# Side-chain swaps in an antibody against a HAD hydrolase-like protein

The target is a HAD hydrolase-like protein from *Clostridioides difficile*.

Target sequence: MKTYKFIFFDADDTLFDFKKSESHAFKKLLSEFDLEFNFENYIESYRNISDKLWLDLEKNIITLNELKLLRFELFANKISLDVDSETLSKMYLNFLGECTFLITGAIDILPYLKKKYTIAIITNGISAVQKKRLENSRSQKV

Starting antibody Fv, numbered sequentially along each chain: VH: EVQLVESGGGLVQPGKSLKLSCEASGFAFRYYAMHWVRQAPGRGLESVAYIDSDGSDIKYADAVKGRFTVSRDNAKNLLFLQMNILKSEDTAMYYCARGFAVLNYWGQGTMVTVSS VL: DIQMTQSPSSLPASLGDRVTINCQASQDKKIIVNWYQQKPGKAPKLLIYYTDILKDGVPSRFSGSGSGRDSSFTISSLESEDIGSYYCQQINYRPHTFGPGTKLEIK

Predicted complex (target, then binder):
């Protein structure tokens, strides 16, 4: 059991580089199908689709569950990948949860804060993904 | 090669029942959502039914609710449409199509004629 | 169910013409659509999905756009193989309903 003095962070944008995490997870996804060779074009196509879908979600045109299926259905059709969207979505989210990329500035200040405080993380994101990231980040630092 | 083959169509009297089948091959059928879409002769396309990969999410067009039942057998790569209390306006070519929202593969259809 | 309309219902056009087909939801709802081509006696063929994404292998003369409850489909320069019927399908309100179709004819 450890006793902590606490500082709280919003993990989504403060500690984790979501764009770098997205790239890493997507690269691992492509490598499962031997498609990593064209990563730059595929990630651009995926991001264009994803951005469009998130905008439509914000406008309440689609639901979150629909977005999760649509992004990989649209992407798979765009690149002629004959894999179902449920499989692709599950793999991507699993790889995304393995990411431990920190925002560059946070890496520099964490040793200082760790000397003075116990660090706690507060998030309102997808809790399963964020919990997995937190566990991986602690393991790698310690 | 993705293939969808409908069968079970034919001539049937109003008020009777008919069961259509769609046999899938060349892809992992159990992981894909499926649709039934129909087209009356000389008319446009009309959605009939939707079923997700495991059968837990099903939607019907208003015109067929309570009369038609979509189902699937993932072990046999079969999609079904049970059509009860058939009406003359159900006369159409019935297609199965693969996908949630992007219907890029269709069968050739099976014709159902409801006539006395 | 969302009722869809298409205009025109029949469109005679000359080779090389720019052709536009419109699709609209009956309610004041924003729609996302697919576009299909159907030749007589054949199953529909997907051309465009999610309003403006061109299916792989479909010629670049085909395009789609949309705003609000409206979507349009354009052939920039009509070719003889483009004759047939064209259908929109909205894909963001379940069930995913089709428009009534537009018959494109070479005059």
């Amino acid at each position: 059991m450890k006793t902590y003095k606490f500082i709280f962070f919003d993990a989504d944008d403060t500690l984790f580089d979501f764009k770098k995490s997205e790239s890493h997870a997507f690269k691992k996804l492509l490598s499962e199908f031997d498609l990593e060779f064209n990563f730059e074009n595929y990630i651009e196509s995926y991001r264009n689709i994803s951005d469009k879908l998130w905008l439509d979600l914000e406008k309440n045109i689609i639901t979150l569950n629909e977005l999760k299926l649509l992004r990989f259905e649209l992407f798979a059709n765009k690149i002629s990948l004959d894999v179902d969207s449920e499989t692709l979505s599950k793999m991507y989210l699993n790889f995304l949860g393995e990411c431990t990329f920190l925002i560059t500035g946070a890496i520099d200040i964490l040793p200082y804060l760790k000397k003075k405080y116990t660090i706690a993380i507060i998030t309102n994101g997808i809790s399963a993904v964020q919990k997995k990231r937190l566990e991986n980040s602690r393991s790698q630092k310690v | 090669e993705v293939q969808l083959v409908e069968s079970g169509g034919g001539l049937v009297q109003p008020g009777k029942s008919l069961k259509l089948s769609c046999e899938a091959s060349g892809f992992a059928f159990r992981y894909y959502a499926m649709h039934w879409v129909r087209q009356a002769p000389g008319r446009g396309l009309e959605s009939v039914a939707y079923i997700d990969s495991d059968g837990s999410d099903i939607k019907y067009a208003d015109a067929v609710k309570g009369r038609f039942t979509v189902s699937r057998d993932n072990a046999k790569n079969l999609l079904f449409l049970q059509m009860n209390i058939l009406k003359s306006e159900d006369t159409a070519m019935y297609y199965c199509a693969r996908g949630f929202a992007v219907l890029n593969y269709w069968g050739q259809g099976t014709m159902v004629t409801v006539s006395s | 169910d969302i009722q869809m309309t298409q205009s025109p219902s029949s469109l005679p056009a000359s080779l090389g013409d720019r052709v536009t087909i419109n699709c609209q939801a009956s309610q004041d709802k924003k729609i996302i659509v697919n576009w299909y081509q159907q030749k007589p006696g054949k199953a529909p063929k997907l051309l465009i999905y999610y309003t403006d994404i061109l299916k792989d292998g479909v010629p670049s003369r085909f395009s789609g756009s949309g705003s609000g409850r409206d979507s349009s489909f354009t052939i920039s320069s009509l070719e003889s193989e483009d004759i047939g019927s064209y259908y929109c399908q909205q894909i963001n309100y379940r069930p995913h309903t089709f428009g009534p179709g537009t018959k494109l004819e070479i005059k």

Every structure and every effect on binding described here comes from computation rather than experiment.

## Heavy Y31K

Heavy Y31, in CDR-H1, rests against target D84. Swapping it for lysine is expected to enhance affinity greatly, and this mutant becomes the current lead.

Lysine keeps the contact, while heavy S53 loses its hydrogen bond to target E86. No new bond explains the gain, but a positive charge plausibly suits this acidic patch.

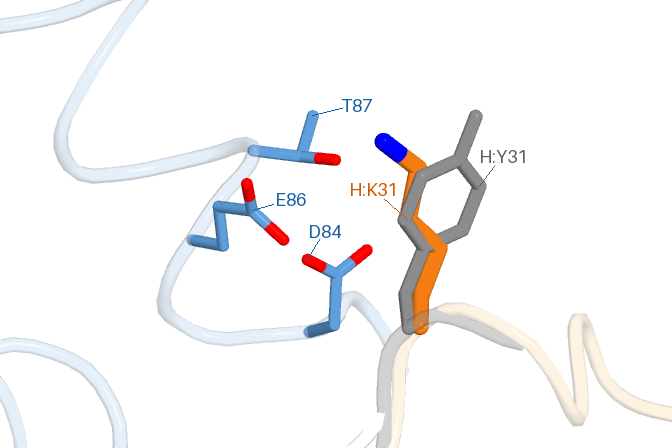
Heavy Y31K, with the old side chain gray, the new one orange, and target D84, E86 and T87 blue. Each close-up shows one of several predicted models, with close polar atoms joined by dashes; the text counts only contacts that most of the models share.

## Heavy G26H + heavy A101F + light I53W

Heavy G26 grazes target D82, heavy A101 hydrogen-bonds through its backbone to target E73, and light I53 brushes target I49, L74 and K78. The mutant is far less likely to bind, by the model, and is dropped.

The phenylalanine reaches target E66, L70 and E73, and the tryptophan meets target I49 and K52. However, heavy F100 loses target L69 and L70, suggesting that adjacent rings compete for one surface.

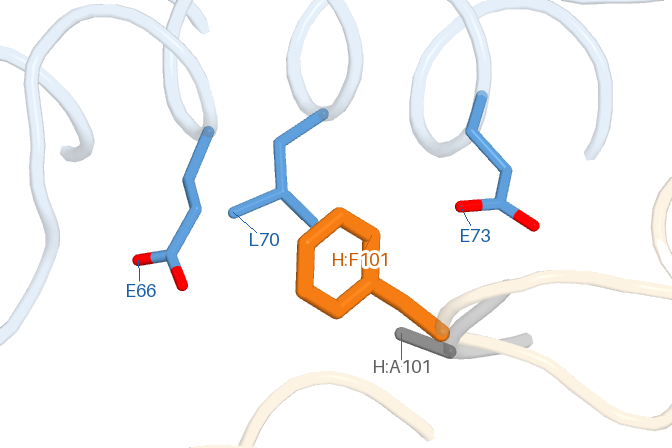
Heavy A101F beside target E66, L70 and E73.

## Heavy K31Y + light Y93S + light H96L

Heavy K31 touches target D84, while neither light residue makes a steady contact. Predicted affinity hardly changes, so the current lead stays.

Heavy S53 regains target E86, light K29 bonds to the backbone of target N60, and light K30 pairs with target D56. These gains may offset the loss of the lysine.

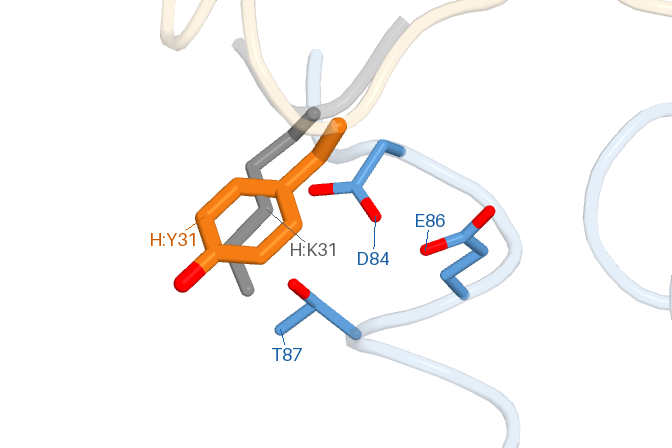
Heavy K31Y with target D84, E86 and T87.

## Heavy F100R + heavy V102Y + light Y50N

Heavy F100 lies against target L69 and L70, and heavy V102 against target E73 and N77. Light Y50 covers target K52, L53 and L74 and hydrogen-bonds to target D56. Together the swaps are expected to reduce affinity sharply and are discarded.

The model cannot place this antibody reliably. Stripping two aromatic rings from a leucine-rich surface is a plausible cause.

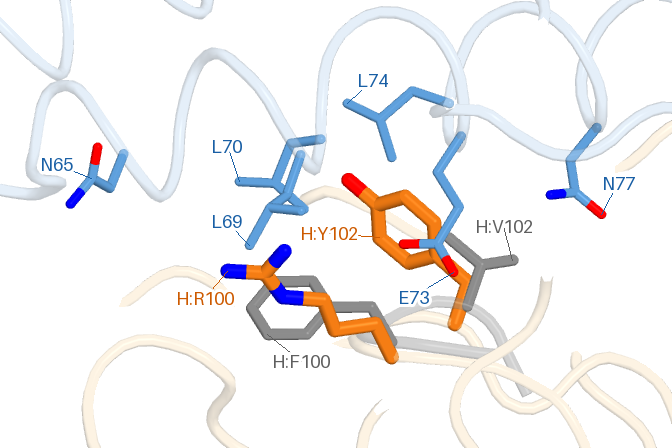
Heavy F100R + V102Y laid onto the current lead's pose, near target L69, L70, E73 and N77.

## Heavy F100W + heavy N104Y + light N92F

Heavy F100 contacts target L69 and L70, heavy N104 hydrogen-bonds to target N77, and light N92 bonds to the backbone of target I61. By the model, binding becomes much less likely, and the current lead stands.

No dependable arrangement emerges. Large rings may fit poorly where asparagines made polar contacts, though no single swap can be blamed.

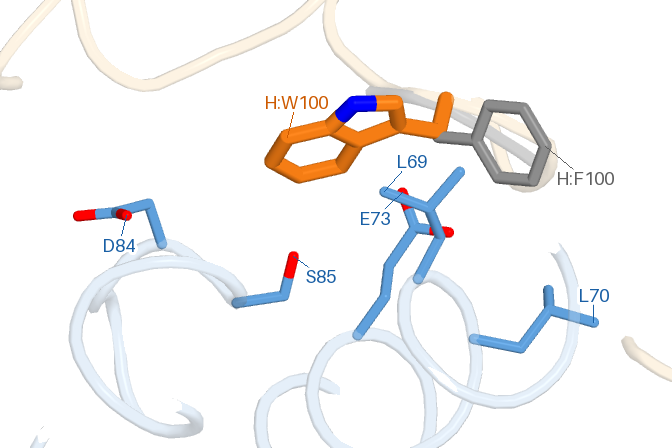
Heavy F100W superimposed on the current lead's pose, with target L69, L70 and E73.

## Heavy S53R + heavy F100P + light I32F

Heavy S53 skims target E86, and light I32 touches target I61. Heavy F100 combines its leucine contacts with a backbone hydrogen bond to target E73. A large reduction in affinity is expected, so the mutant is set aside.

Arginine forms a salt bridge with target E86, and light F32 meets target D56 and I61. Proline, lacking a backbone NH, loses the hydrogen bond and also leaves the leucines, which probably outweighs those additions.

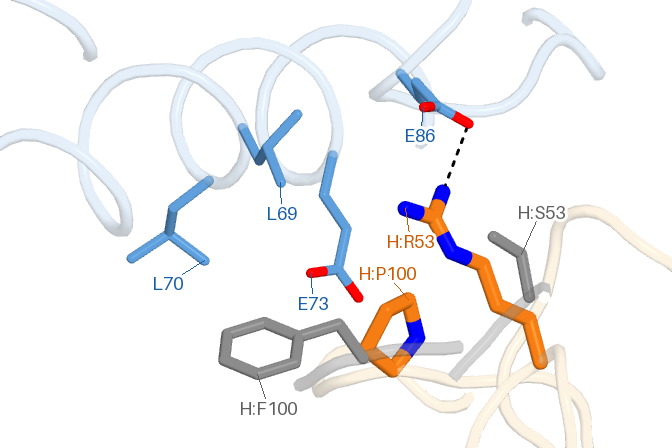
Heavy F100P + S53R with target L69, L70, E73 and E86.

## Heavy Y32F + F100W + A101R

Heavy Y32 leans on target D84 and bonds to its backbone. Heavy F100 covers target L69 and L70 and, like heavy A101, offers its backbone to target E73. This mutant is more likely to bind, by the model, and becomes the current lead.

Heavy F32 touches target V83 and D84, and heavy W100 spans target E66, L69, L70 and E73. Heavy R101 forms a salt bridge with target E66 while lying along target L70. Both backbone bonds to target E73 survive. The added charge pair and broader packing may each help, but their shares are not separated here.

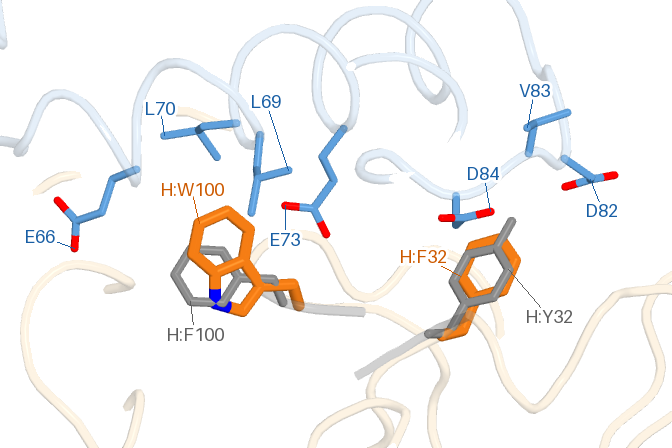
Heavy F100W + Y32F among target E66, L69, L70, E73, V83 and D84.

## Heavy R98E + heavy N104F + light D52E

Salt bridges join heavy R98 to target D82 and light D52 to target K52, while heavy N104 bonds to target N77. The swaps are expected to reduce affinity severely, and none is kept.

The modelled placement is uncertain. Charge reversal would set two acids together, and phenylalanine cannot replace asparagine's hydrogen bond, so either could contribute.

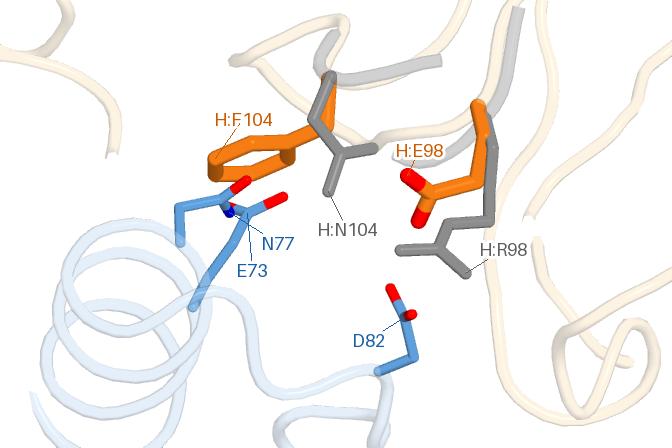
Heavy N104F + R98E laid onto the current lead's pose, with target E73, N77 and D82.

## Heavy R101N + light Y49E + light Y50V

Heavy R101 pairs with target E66. Light Y49, a framework residue, contacts target L74, N77 and K78, and light Y50 spreads across target K52, L53, D56, L70 and L74. The model finds this mutant far less likely to bind, leaving the current lead in place.

Its contacts cannot be assigned with confidence. Removing a charge pair and two broad rings probably takes away too much of the interface.

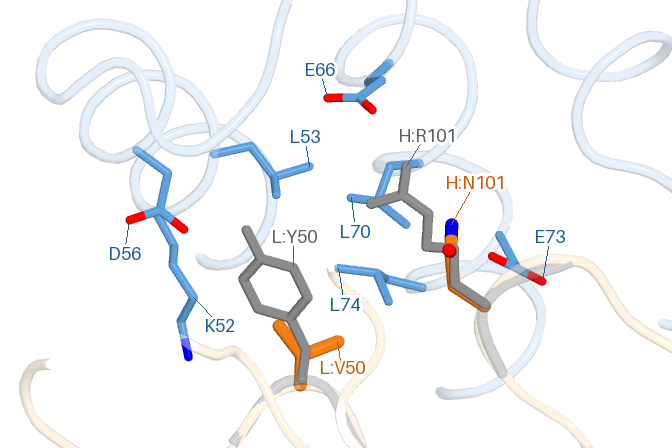
Light Y50V + heavy R101N overlaid on the current lead's pose, near target D56, E66, L70 and L74.

## Heavy N104K

Heavy N104 both touches and hydrogen-bonds to target N77. Lysine is expected to reduce affinity and is not adopted.

The longer side chain bonds to target S80 instead. This lone swap suggests that the short amide fits better, consistent with both mutants that put a ring here.

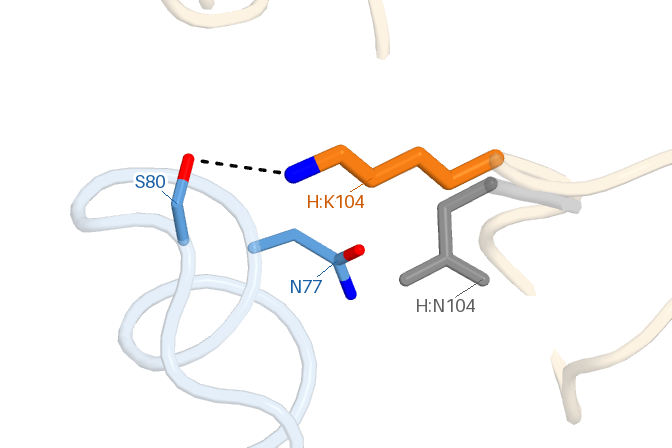
Heavy N104K with target N77 and S80.

## Heavy D52S + light Y49I + light K55L

Heavy D52 and light K55 have no stable partners. Light Y49 lies against target L74 and N77 and bonds to the backbone of target L74 and K78. Enhanced affinity is expected, making this mutant the current lead.

Light I49 retains target L74, light L55 settles against target K78, and light D56 gains a backbone-to-backbone bond with that lysine. Heavy K31 now pairs with target E86, although a few contacts elsewhere lapse. Replacing a positive charge near target K78 with a nonpolar group may allow a closer approach, but the swaps are only tested together.

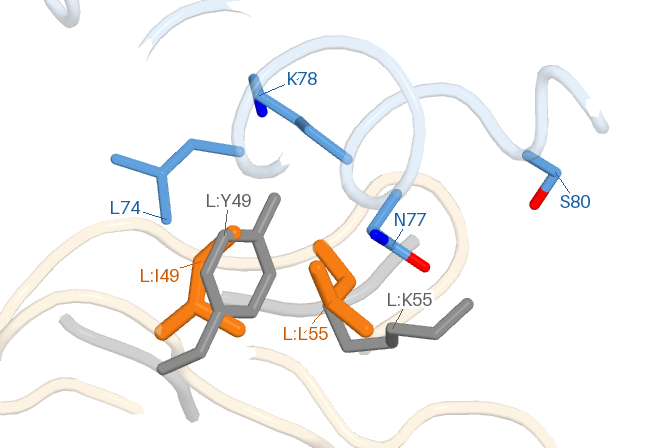
Light Y49I + K55L beside target L74, N77, K78 and S80.

## Heavy W100F

Heavy W100 spans target E66, L69, L70 and E73. With phenylalanine, the antibody is about as likely to bind, by the model, and the current lead keeps tryptophan.

The smaller ring loses that packing but preserves the backbone bond to target E73. Tryptophan's extra surface therefore seems to add little, hinting that its companion swaps drove the earlier gain.

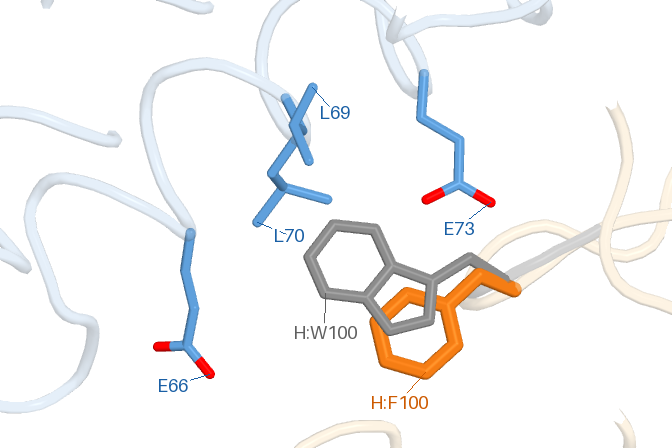
Heavy W100F with target E66, L69, L70 and E73.

## Heavy F32W + heavy V102A + light L55H

Heavy F32 touches target V83 and D84, heavy V102 meets target E73 and N77, and light L55 rests on target K78. This combination is expected to reduce affinity and is left behind.

Tryptophan keeps the same partners, alanine loses target N77, and histidine bonds to that asparagine instead of covering target K78. Heavy K31 also loses its salt bridge. Thinner nonpolar packing may be part of the cost.

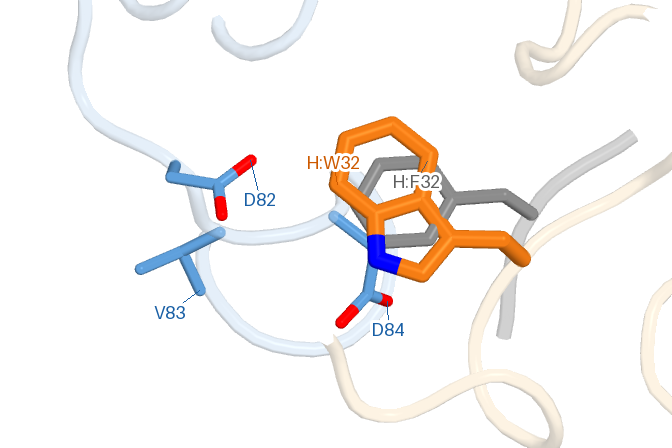
Heavy F32W near target D82, V83 and D84.

## Heavy F32Y + light I32N + light L55D

Heavy F32 sits against target V83 and D84, light I32 grazes target D56 and I61, and light L55 contacts target K78. Binding is much less likely, by the model, so the current lead is unchanged.

Tyrosine bonds to the backbone of target D84, and asparagine to target D56. Yet light D55 abandons target K78, and light D56 loses its packing and salt bridge there. The lysine's hydrocarbon stem may need a nonpolar neighbor more than its charge needs another acid.

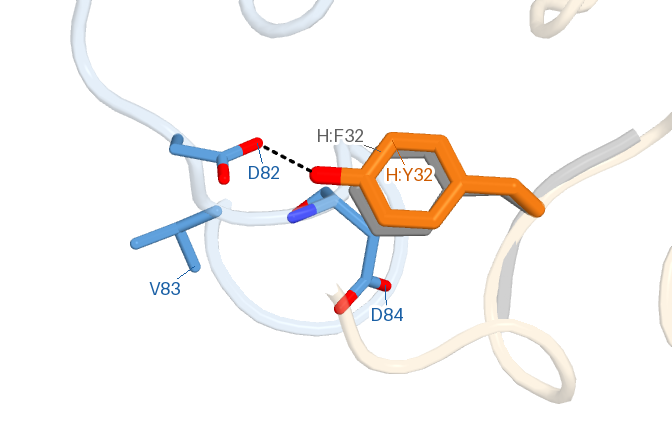
Heavy F32Y with target D82, V83 and D84.

## Light I53F

Light I53 touches target K52 and K78. The swap leaves expected affinity essentially level and is not carried forward.

The ring contacts target N48, I49 and K52, and light Y50 also picks up target K52. With the contact to target K78 gone, this looks like an even trade.

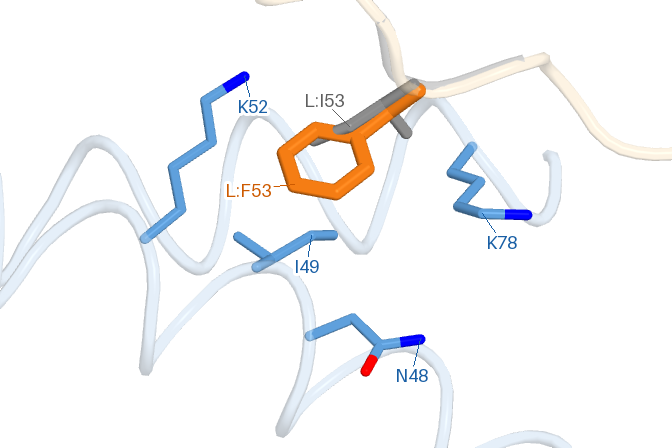
Light I53F among target N48, I49, K52 and K78.

## Heavy K31I + light D52E + light L55I

Heavy K31 touches target D84 and pairs with target E86, light D52 pairs with target K52, and light L55 covers target K78. These swaps are expected to reduce affinity steeply and are not retained.

Heavy I31 keeps the packing without the salt bridge, light E52 preserves its charge pair, and light I55 shifts to target N77. The lost charge and altered branching are the likelier causes.

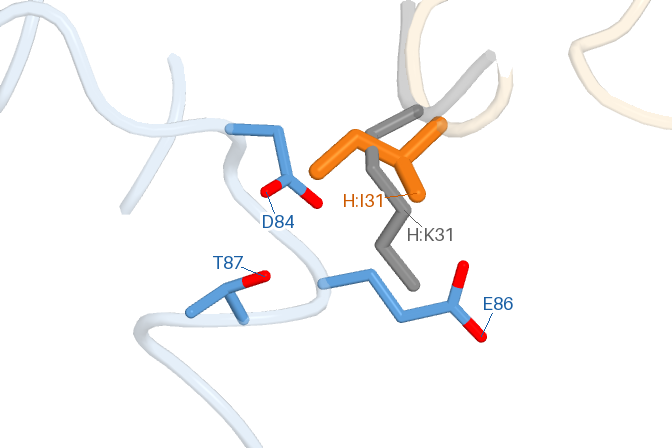
Heavy K31I beside target D84, E86 and T87.

## What the target asks of a binder

The best design is the mutant formed by heavy D52S + light Y49I + light K55L, which also inherits heavy Y31K + Y32F + F100W + A101R. By the model, it is far more likely to bind than the starting antibody, and its interface is confidently predicted.

Final sequence: VH: EVQLVESGGGLVQPGKSLKLSCEASGFAFRKFAMHWVRQAPGRGLESVAYISSDGSDIKYADAVKGRFTVSRDNAKNLLFLQMNILKSEDTAMYYCARGWRVLNYWGQGTMVTVSS VL: DIQMTQSPSSLPASLGDRVTINCQASQDKKIIVNWYQQKPGKAPKLLIIYTDILLDGVPSRFSGSGSGRDSSFTISSLESEDIGSYYCQQINYRPHTFGPGTKLEIK

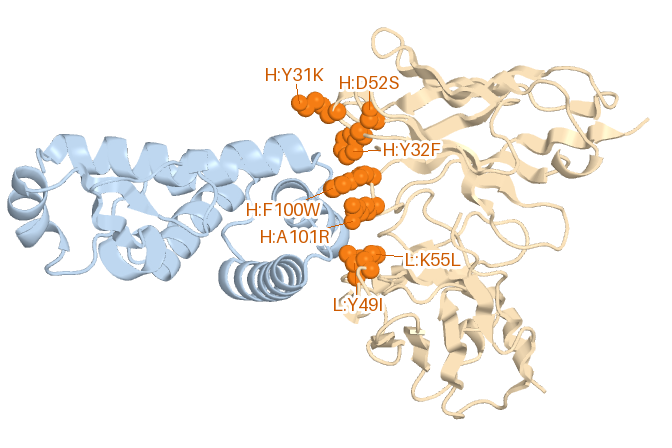
The final complex, with the target pale blue, the antibody pale orange, and side chains that differ from the start as orange spheres.

The predictions favor complementary charges around a nonpolar center. Heavy K31, R98 and R101 face target E86, D82 and E66, respectively, while light D52 and D56 face target K52 and K78. In between, they favor phenylalanine or tryptophan at heavy 100 and tyrosine at light 50 near the target's leucines, with the backbone of heavy 100 to 102 bonded to target E73. Leucine at light 55 appears to suit target K78. Asparagine is preferred to lysine at heavy 104, although it is not among the final design's main contacts.

Most of these preferences are inferred from combined swaps. With that caution, the predictions argue against proline at heavy 100, a second ring at heavy 101, charge reversal at heavy 98, small residues at light 50, and polar residues at light 55.